Biochemist: How does a nanobody get a grip on a surface where charged side chains, which are well served by water, lie among aromatic and aliphatic ones? That is the problem at this site on a bilaterian peptidyl-tRNA hydrolase.

The target sequence: MSTNTIVQYILLRTDLLKEMGWSIGSVVAQACHASTAVLHLYKDDETTMKYLDDMDNMHKVVLEVPNEDSLKKVAEKLKENFISHKLWIEQPENIPTCIALKPYPKDEVKKFVGKYKLLKLQMNGD

The starting nanobody: QVQLVESGGGLVQAGGSLRLSCAASRRGFKILGMAWFRQAPGKEREFVAKIDLQIGETTYGDSVKGRFTISRDNAEYLVYLQMDSLKPEDTAVYYCAADARLPGIRLSPSKVYWGQGTQVTVSS

The two are predicted to dock like this:
């Protein structure tokens, strides 16, 4: 990918499946919730529009985060650094499960997300 | 470039209130968000509050939730920080920050621009 490629980064808790017993479908739905929400919130943003204008070539990168505390720490860092995102709070459990960033040129956000590993779950790691 | 001018700092007694203002001069930049940070002597800069100017969402640091309110003027890139129930530990230089980019076909990276700061002193 070029340095100007617009990418949507998603951070997903792996403990939902591994420790809390959520089905793979429920875990995947968290990423879908967060992604849909952030794209809607920022639908008029120039980079979101450019990302969606090239719809057949949208790039998403799903990264793993081990637990709720780690996810919340990422959310705090993103807020403090003006990185637009959605932290998805799943109901009825009322727990944070996933962060989806607004689409960004990769270089603008890599220092905030580059330390996280690609998700290795069957649904996302195939 | 983006220039930021803070105002409204001063001396206030504990329990009192103060309102800070920040005006952004932008010359073609789109300002995506504005925030307040603060720095007390000998301490690291601390996040206080942010408003996302695209969606209107506000965010607060844990130490100020419920006491401080960030808001915007609808007509300008002017944001306010209303500070209520002030404590001596709120004493700091308060900095306005803005996240901004040039709009257009070639997407320039956004940058964070900083004001010069305004002193807030809360006496016991």
């Amino acid at each position: 990918m070029s340095t100007n490629t617009i990418v949507q980064y998603i951070l997903l808790r792996t403990d939902l499946l591994k420790e809390m017993g959520w089905s793979i479908g429920s875990v995947v739905a968290q990423a879908c919730h967060a992604s849909t929400a952030v794209l809607h919130l920022y639908k008029d943003d120039e980079t979101t529009m450019k990302y969606l204008d090239d719809m057949d070539n949208m790039h998403k990168v799903v990264l793993e985060v081990p637990n709720e505390d780690s996810l919340k720490k990422v959310a705090e860092k993103l807020k403090e650094n003006f990185i637009s995102h959605k932290l998805w709070i799943e109901q009825p459990e009322n727990i944070p499960t996933c962060i989806a960033l607004k689409p960004y040129p990769k270089d603008e956000v890599k220092k905030f997300v580059g330390k996280y590993k690609l998700l290795k779950l069957q649904m996302n790691g195939d | 470039q983006v220039q930021l001018v803070e105002s409204g700092g001063g001396l206030v007694q504990a329990g009192g209130s103060l309102r800070l203002s920040c005006a952004a001069s932008r010359r073609g930049f789109k300002i995506l968000g504005m925030a307040w940070f603060r720095q007390a002597p000998g301490k690291e800069r601390e996040f206080v509050a942010k408003i996302d100017l695209q969606i209107g969402e506000t965010t607060y640091g844990d130490s100020v939730k419920g006491r401080f309110t960030i808001s915007r003027d609808n007509a300008e890139y002017l944001v306010y920080l209303q500070m209520d129930s002030l404590k001596p530990e709120d004493t700091a230089v308060y900095y306005c920050a803005a996240d901004a980019r040039l709009p257009g076909i070639r997407l320039s990276p956004s940058k964070v621009y900083w004001g010069q700061g305004t002193q807030v002193t809360v006496s016991s």

Structural biologist: It has to cover the oily groups without stranding the charges. All the structures and outcomes we discuss are model predictions, not experimental results. Numbering runs sequentially along each chain, with no antibody scheme.

Biochemist: Take the mutant Pro109→Phe, in the nanobody's CDR3.

Structural biologist: It is predicted to be strongly deleterious. Pro109 rests against the target's Glu108, and with phenylalanine the model finds no dependable binding arrangement. The larger ring may not fit the loop as it sits here. We keep the starting design.

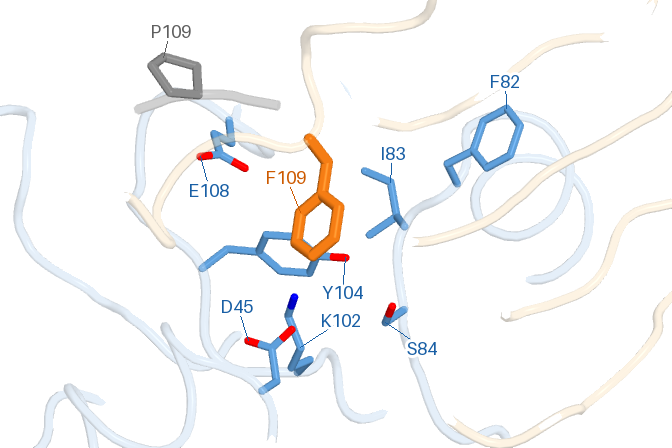
Pro109→Phe laid onto the earlier pose near target Glu108 and Phe82, with the old side chain gray, the new one orange and target residues blue. Dashes in these pictures mark polar contacts in a single prediction; a bond that most other predictions lack is treated as absent in the text.

Biochemist: What about Leu107→Met, in the same loop?

Structural biologist: That replacement is predicted to be deleterious. Leucine touches the target's Ile6 and Thr47. Methionine keeps Ile6, gives up Thr47 and reaches Asn4 and Pro105. The binder's Arg101 also comes close to the target's Lys102, so the flexible side chain may be trading a snug fit for an arrangement with some charge repulsion.

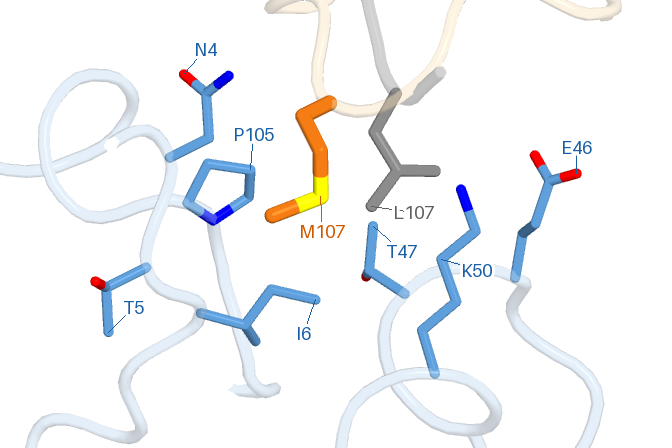
Leu107→Met with target Asn4, Ile6, Thr47 and Pro105.

Biochemist: And Thr59→Glu in CDR2, together with Ile105→Val and Leu107→Arg in CDR3?

Structural biologist: The combination is predicted to be strongly deleterious, and the complex becomes uncertain. Beforehand, Thr59 lies against target Lys79, Ile105 grazes target Lys50, and Leu107 meets target Ile6 and Thr47. Arginine could be a poor substitute beside that isoleucine, but no single replacement can be blamed.

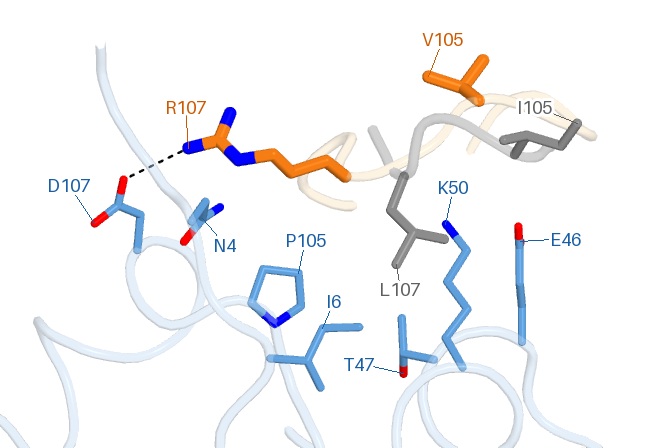
Leu107→Arg and Ile105→Val with target Ile6, Thr47 and Lys50.

Biochemist: How does Ala35→Glu in CDR1 fare with Ile55→Leu in CDR2 and Val112→Thr in CDR3?

Structural biologist: This mutant is also predicted to be strongly deleterious, with no reliable placement on the target. Ala35 and Val112 both contact the target's Phe82, while Ile55 contacts its Leu41 and Tyr42. Putting a carboxylate and a hydroxyl beside a phenyl ring plausibly costs hydration with little return, though the reshaped side chain at 55 could contribute too.

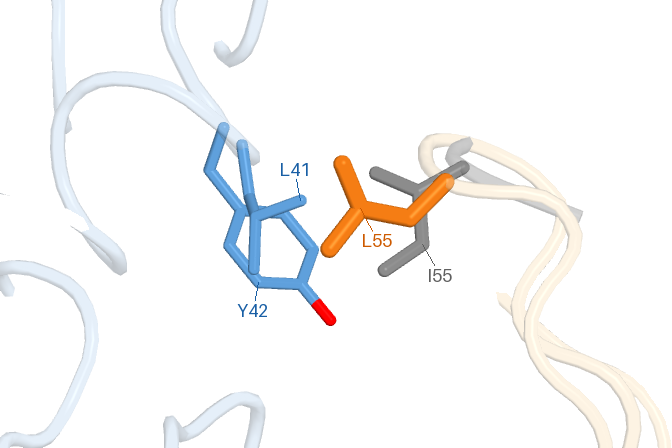
Ile55→Leu laid onto the earlier pose beside target Leu41 and Tyr42.

Biochemist: What does Gln54→His do in CDR2?

Structural biologist: The prediction is strongly deleterious. Glutamine lies along the target's Tyr42 and Asp45 and hydrogen-bonds to the aspartate. Histidine leaves the docking unresolved. It can donate a hydrogen bond too, but its rigid ring may lack the reach and angle of the flexible amide.

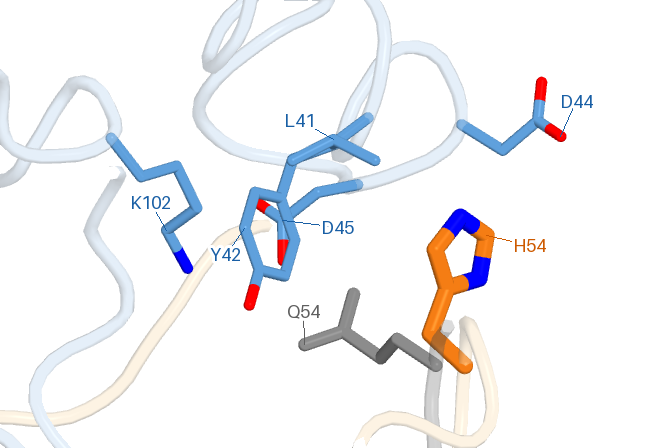
Gln54→His laid onto the earlier pose near target Tyr42 and Asp45.

Biochemist: Back in CDR3, what about Ser108→Tyr?

Structural biologist: Tyrosine is predicted to be strongly deleterious, and no convincing complex emerges. The serine only brushes the target's Glu108, so the contacts don't explain a loss of this size.

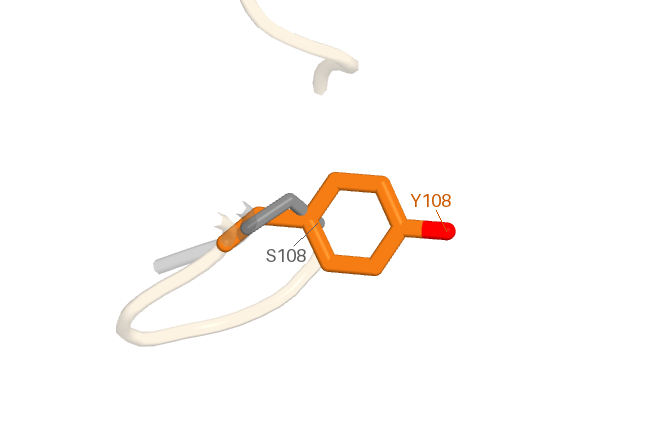
Ser108→Tyr laid onto the earlier pose, with no target residue near enough to be drawn.

Biochemist: And Gly104→Asp, in that loop as well?

Structural biologist: It too is predicted to be strongly deleterious. Gly104 makes a backbone hydrogen bond to the target's Glu46, and the mutant has no trustworthy pose. Aspartate would bring one negative charge toward another, and it may also restrict a backbone shape that glycine allows.

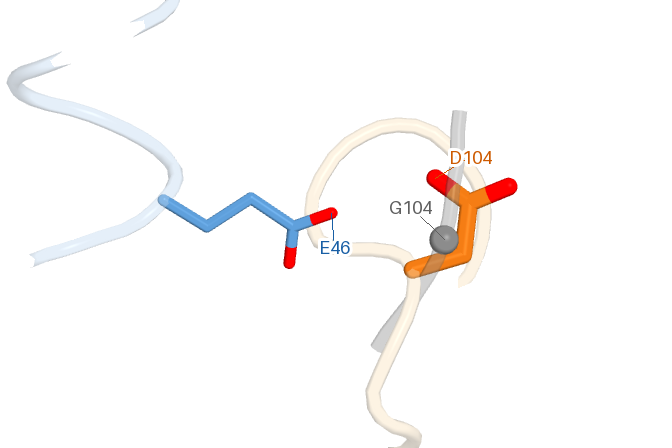
Gly104→Asp laid onto the earlier pose beside target Glu46.

Biochemist: What happens with Ile55→Val alone?

Structural biologist: The replacement is predicted to be strongly deleterious. Isoleucine covers Leu41 and Tyr42 on a target helix, and with valine the model cannot settle on a binding mode. Valine is just one carbon smaller, which suggests that this patch needs the right reach and shape as well as hydrophobicity.

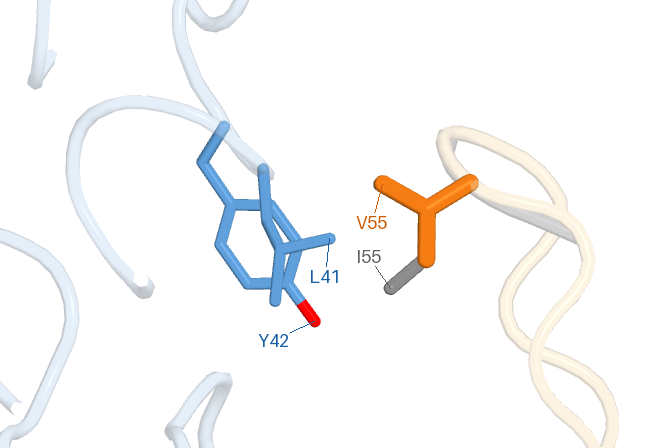
Ile55→Val with target Leu41 and Tyr42.

Biochemist: How about Pro109→Gly?

Structural biologist: Glycine is predicted to be strongly deleterious, again without a credible docked structure. It removes the ring that touches target Glu108 and probably loosens CDR3. None of these mutants is kept, so the starting sequence is still the best design so far.

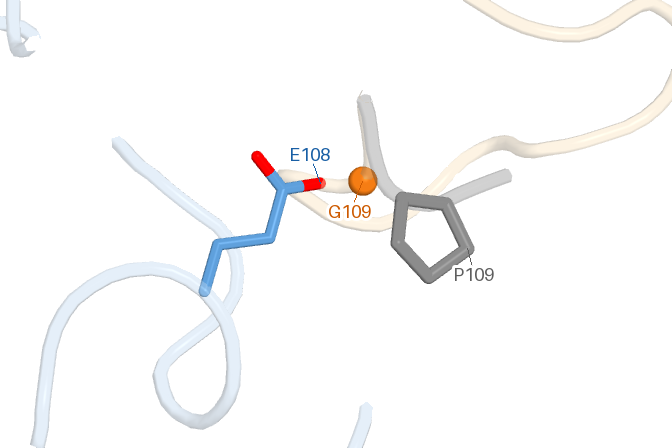
Pro109→Gly laid onto the earlier pose beside target Glu108.

Biochemist: What of Lys50→Ile, in the nanobody's CDR2?

Structural biologist: This one is predicted to be beneficial, and it becomes the best design so far. The lysine contacts the target's Lys79 and Phe82 and hydrogen-bonds to the Lys79 backbone. Isoleucine retains only the Phe82 contact, and binder Arg101 moves near target Lys102. My inference is that removing a positive charge from beside a phenyl ring and another lysine outweighs both the lost hydrogen bond and the new repulsion.

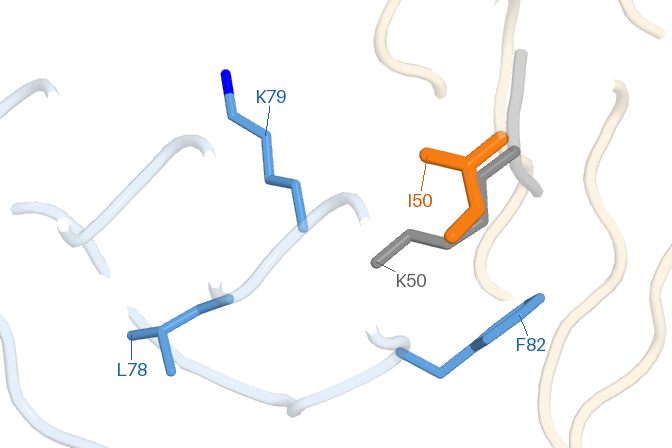
Lys50→Ile with target Leu78, Lys79 and Phe82.

Biochemist: With Ile50 in place, how does Pro109→Phe do?

Structural biologist: Here it is predicted to be strongly deleterious. Proline sits against target Glu108, whereas the phenyl ring hardly reaches it. Binder Arg101 gains a salt bridge to target Asp45 and binder Ser110 a hydrogen bond to target Glu108, but binder Leu107 loses a contact with target Glu46. The loop seems to adjust without giving the ring a surface to cover. Proline stays.

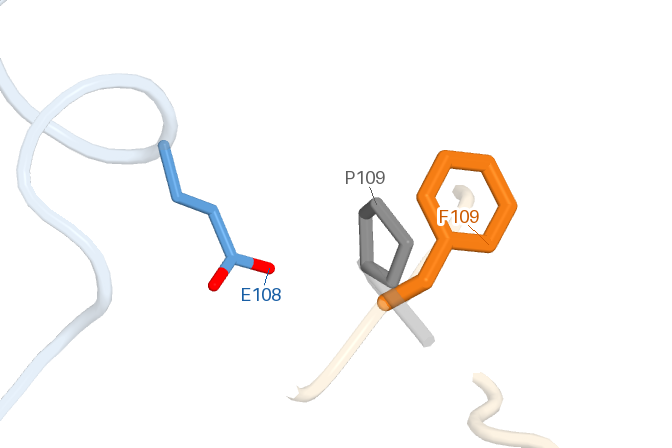
Pro109→Phe in the Ile50 design, beside target Glu108.

Biochemist: Consider Thr58→Leu in CDR2 with Asp99→Asn and Val112→Ile in CDR3.

Structural biologist: Together they are predicted to be beneficial, and all three join Ile50 in the best design so far. Position 58 has no persistent target contact before or after. Asn99 meets the target's Phe82 as the aspartate does, but without a charge. Ile112 keeps valine's contact with Phe82 and extends to Asn81. Binder Arg101 loses its salt bridge to target Glu108. A less charged, fuller surround for Phe82 is a plausible explanation, although this mutant cannot apportion the credit.

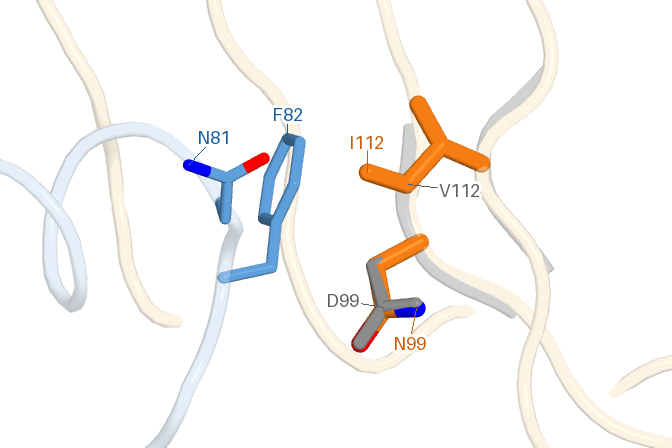
Val112→Ile and Asp99→Asn with target Asn81 and Phe82.

Biochemist: From there, what does Ala97→Gly do in CDR3?

Structural biologist: It is predicted to be deleterious, so alanine stays. Its methyl group touches the target's Phe82, while glycine scarcely does. Losing even that much carbon probably leaves a gap beside the ring.

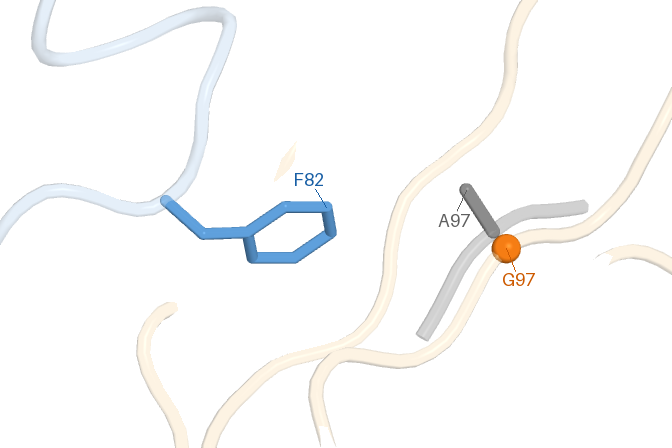
Ala97→Gly beside target Phe82.

Biochemist: And Ser110→His, further along the loop?

Structural biologist: Histidine is predicted to be neutral and is not carried forward. It preserves the serine's backbone hydrogen bond to target Glu108 and adds a side-chain hydrogen bond and some packing with that residue. Those gains may simply offset the cost of displacing water and fixing a larger side chain in place.

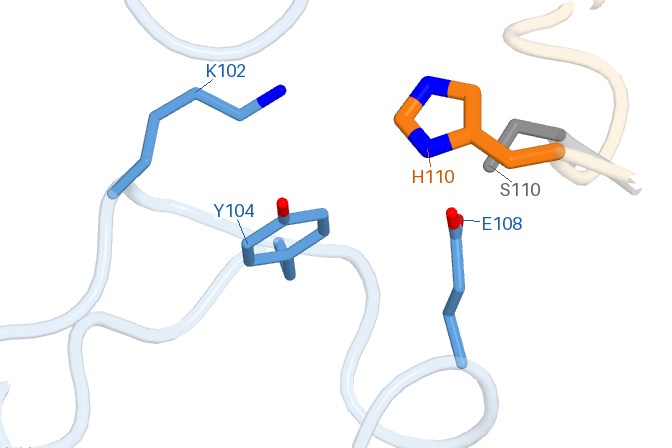
Ser110→His with target Lys102, Tyr104 and Glu108.

Biochemist: What about Ile112→Leu?

Structural biologist: Although the two are isomers, the replacement is predicted to be strongly deleterious. Isoleucine spans the target's Asn81 and Phe82, and leucine holds only Phe82. Over in CDR2, Asp52 also loses its packing with target Tyr42. Moving the branch point may alter how the whole nanobody seats. Isoleucine stays.

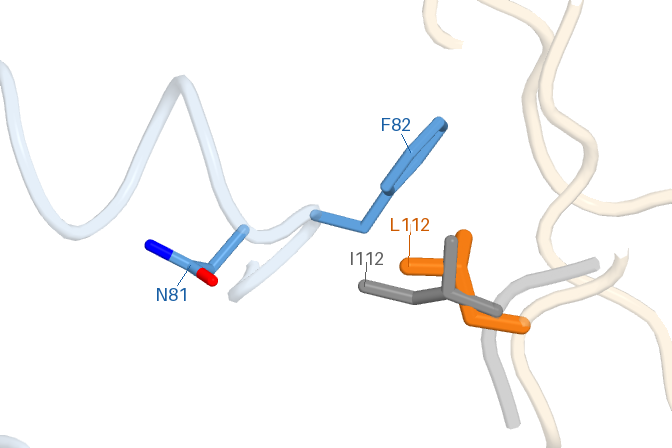
Ile112→Leu with target Asn81 and Phe82.

Biochemist: How does Pro109→Phe fare in the design carrying Ile50, Leu58, Asn99 and Ile112?

Structural biologist: Now it is predicted to be beneficial, and this mutant becomes the best design so far. In this background proline makes only glancing contact with target Glu108, while phenylalanine lies across the target's Pro105, Asp107 and Glu108. A flat ring suits a proline and the carbon portions of acidic side chains. Since the same replacement is strongly deleterious in both earlier backgrounds, I infer that the changes at 58, 99 and 112, singly or together, position CDR3 so that the ring can reach this surface.

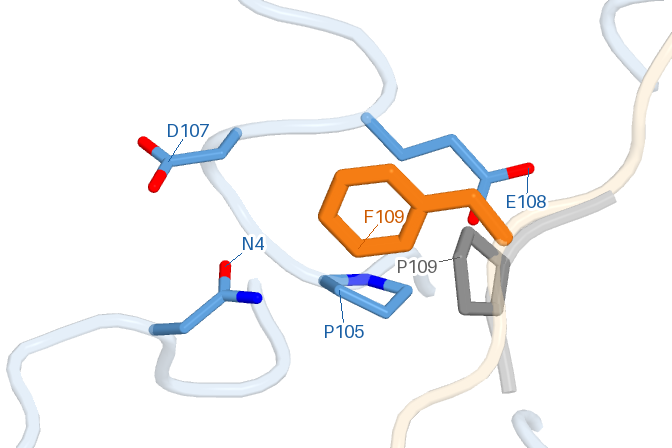
Pro109→Phe with target Asn4, Pro105, Asp107 and Glu108.

Biochemist: And Asn99→Asp, which restores the starting residue?

Structural biologist: The reversal is predicted to be strongly deleterious. Both side chains touch the target's Phe82, but with aspartate, binder Ile50 loses a contact it has by now with target Lys79, and binder Ile112 loses target Asn81. The two residues are nearly the same size, so the likely cost is a charge held against a nonpolar ring. This isolates the value of Asn99, at least in this background.

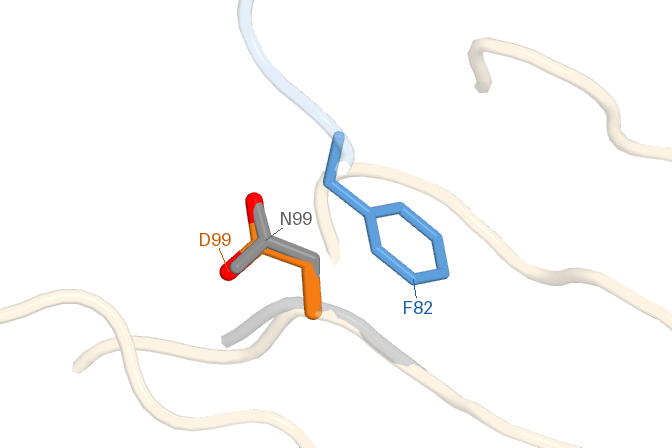
Asn99→Asp beside target Phe82.

Biochemist: Which design comes out best overall?

Structural biologist: The one with Lys50→Ile, Thr58→Leu, Asp99→Asn, Pro109→Phe and Val112→Ile. It is predicted to be far better than the start, and its modelled interface is confident.

Its sequence: QVQLVESGGGLVQAGGSLRLSCAASRRGFKILGMAWFRQAPGKEREFVAIIDLQIGELTYGDSVKGRFTISRDNAEYLVYLQMDSLKPEDTAVYYCAANARLPGIRLSFSKIYWGQGTQVTVSS

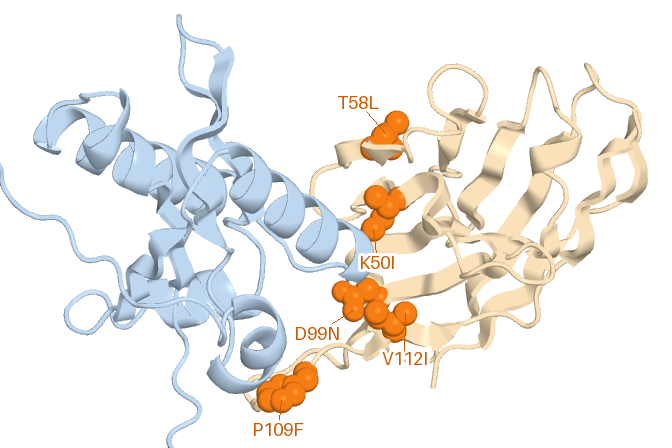
The whole final complex, with the target pale blue, the nanobody pale orange and the side chains that differ from the start as orange spheres.

Biochemist: So what does this target want from a binder?

Structural biologist: Above all, the predictions favor an uncharged, closely fitted surround for the target's Phe82. The binder supplies it with small alanines at 35 and 97, isoleucines at 50 and 112, and a neutral amide at 99. Nearby, framework Phe47 meets target Glu80, while binder Glu57 forms a salt bridge with target Lys79 and Thr59 lies against it.

At the target's Leu41 and Tyr42, they favor isoleucine at binder position 55, flanked by Asp52 hydrogen-bonding to Tyr42 and Gln54 to target Asp45. The target's Glu46 takes a backbone hydrogen bond from binder Gly104 and a salt bridge from Arg101. Its Pro105, Asp107 and Glu108 accept an aromatic ring at binder position 109, but only with the supporting replacements in place, and binder Ser110 suffices for hydrogen bonding to Glu108.

They disfavor charge beside target Phe82, an acid facing target Glu46, trimming binder positions 55 or 97, and histidine at 54, methionine at 107, tyrosine at 108 or glycine at 109. Even an isomer can misfit, as leucine does at 112, so shape deserves as much care as polarity.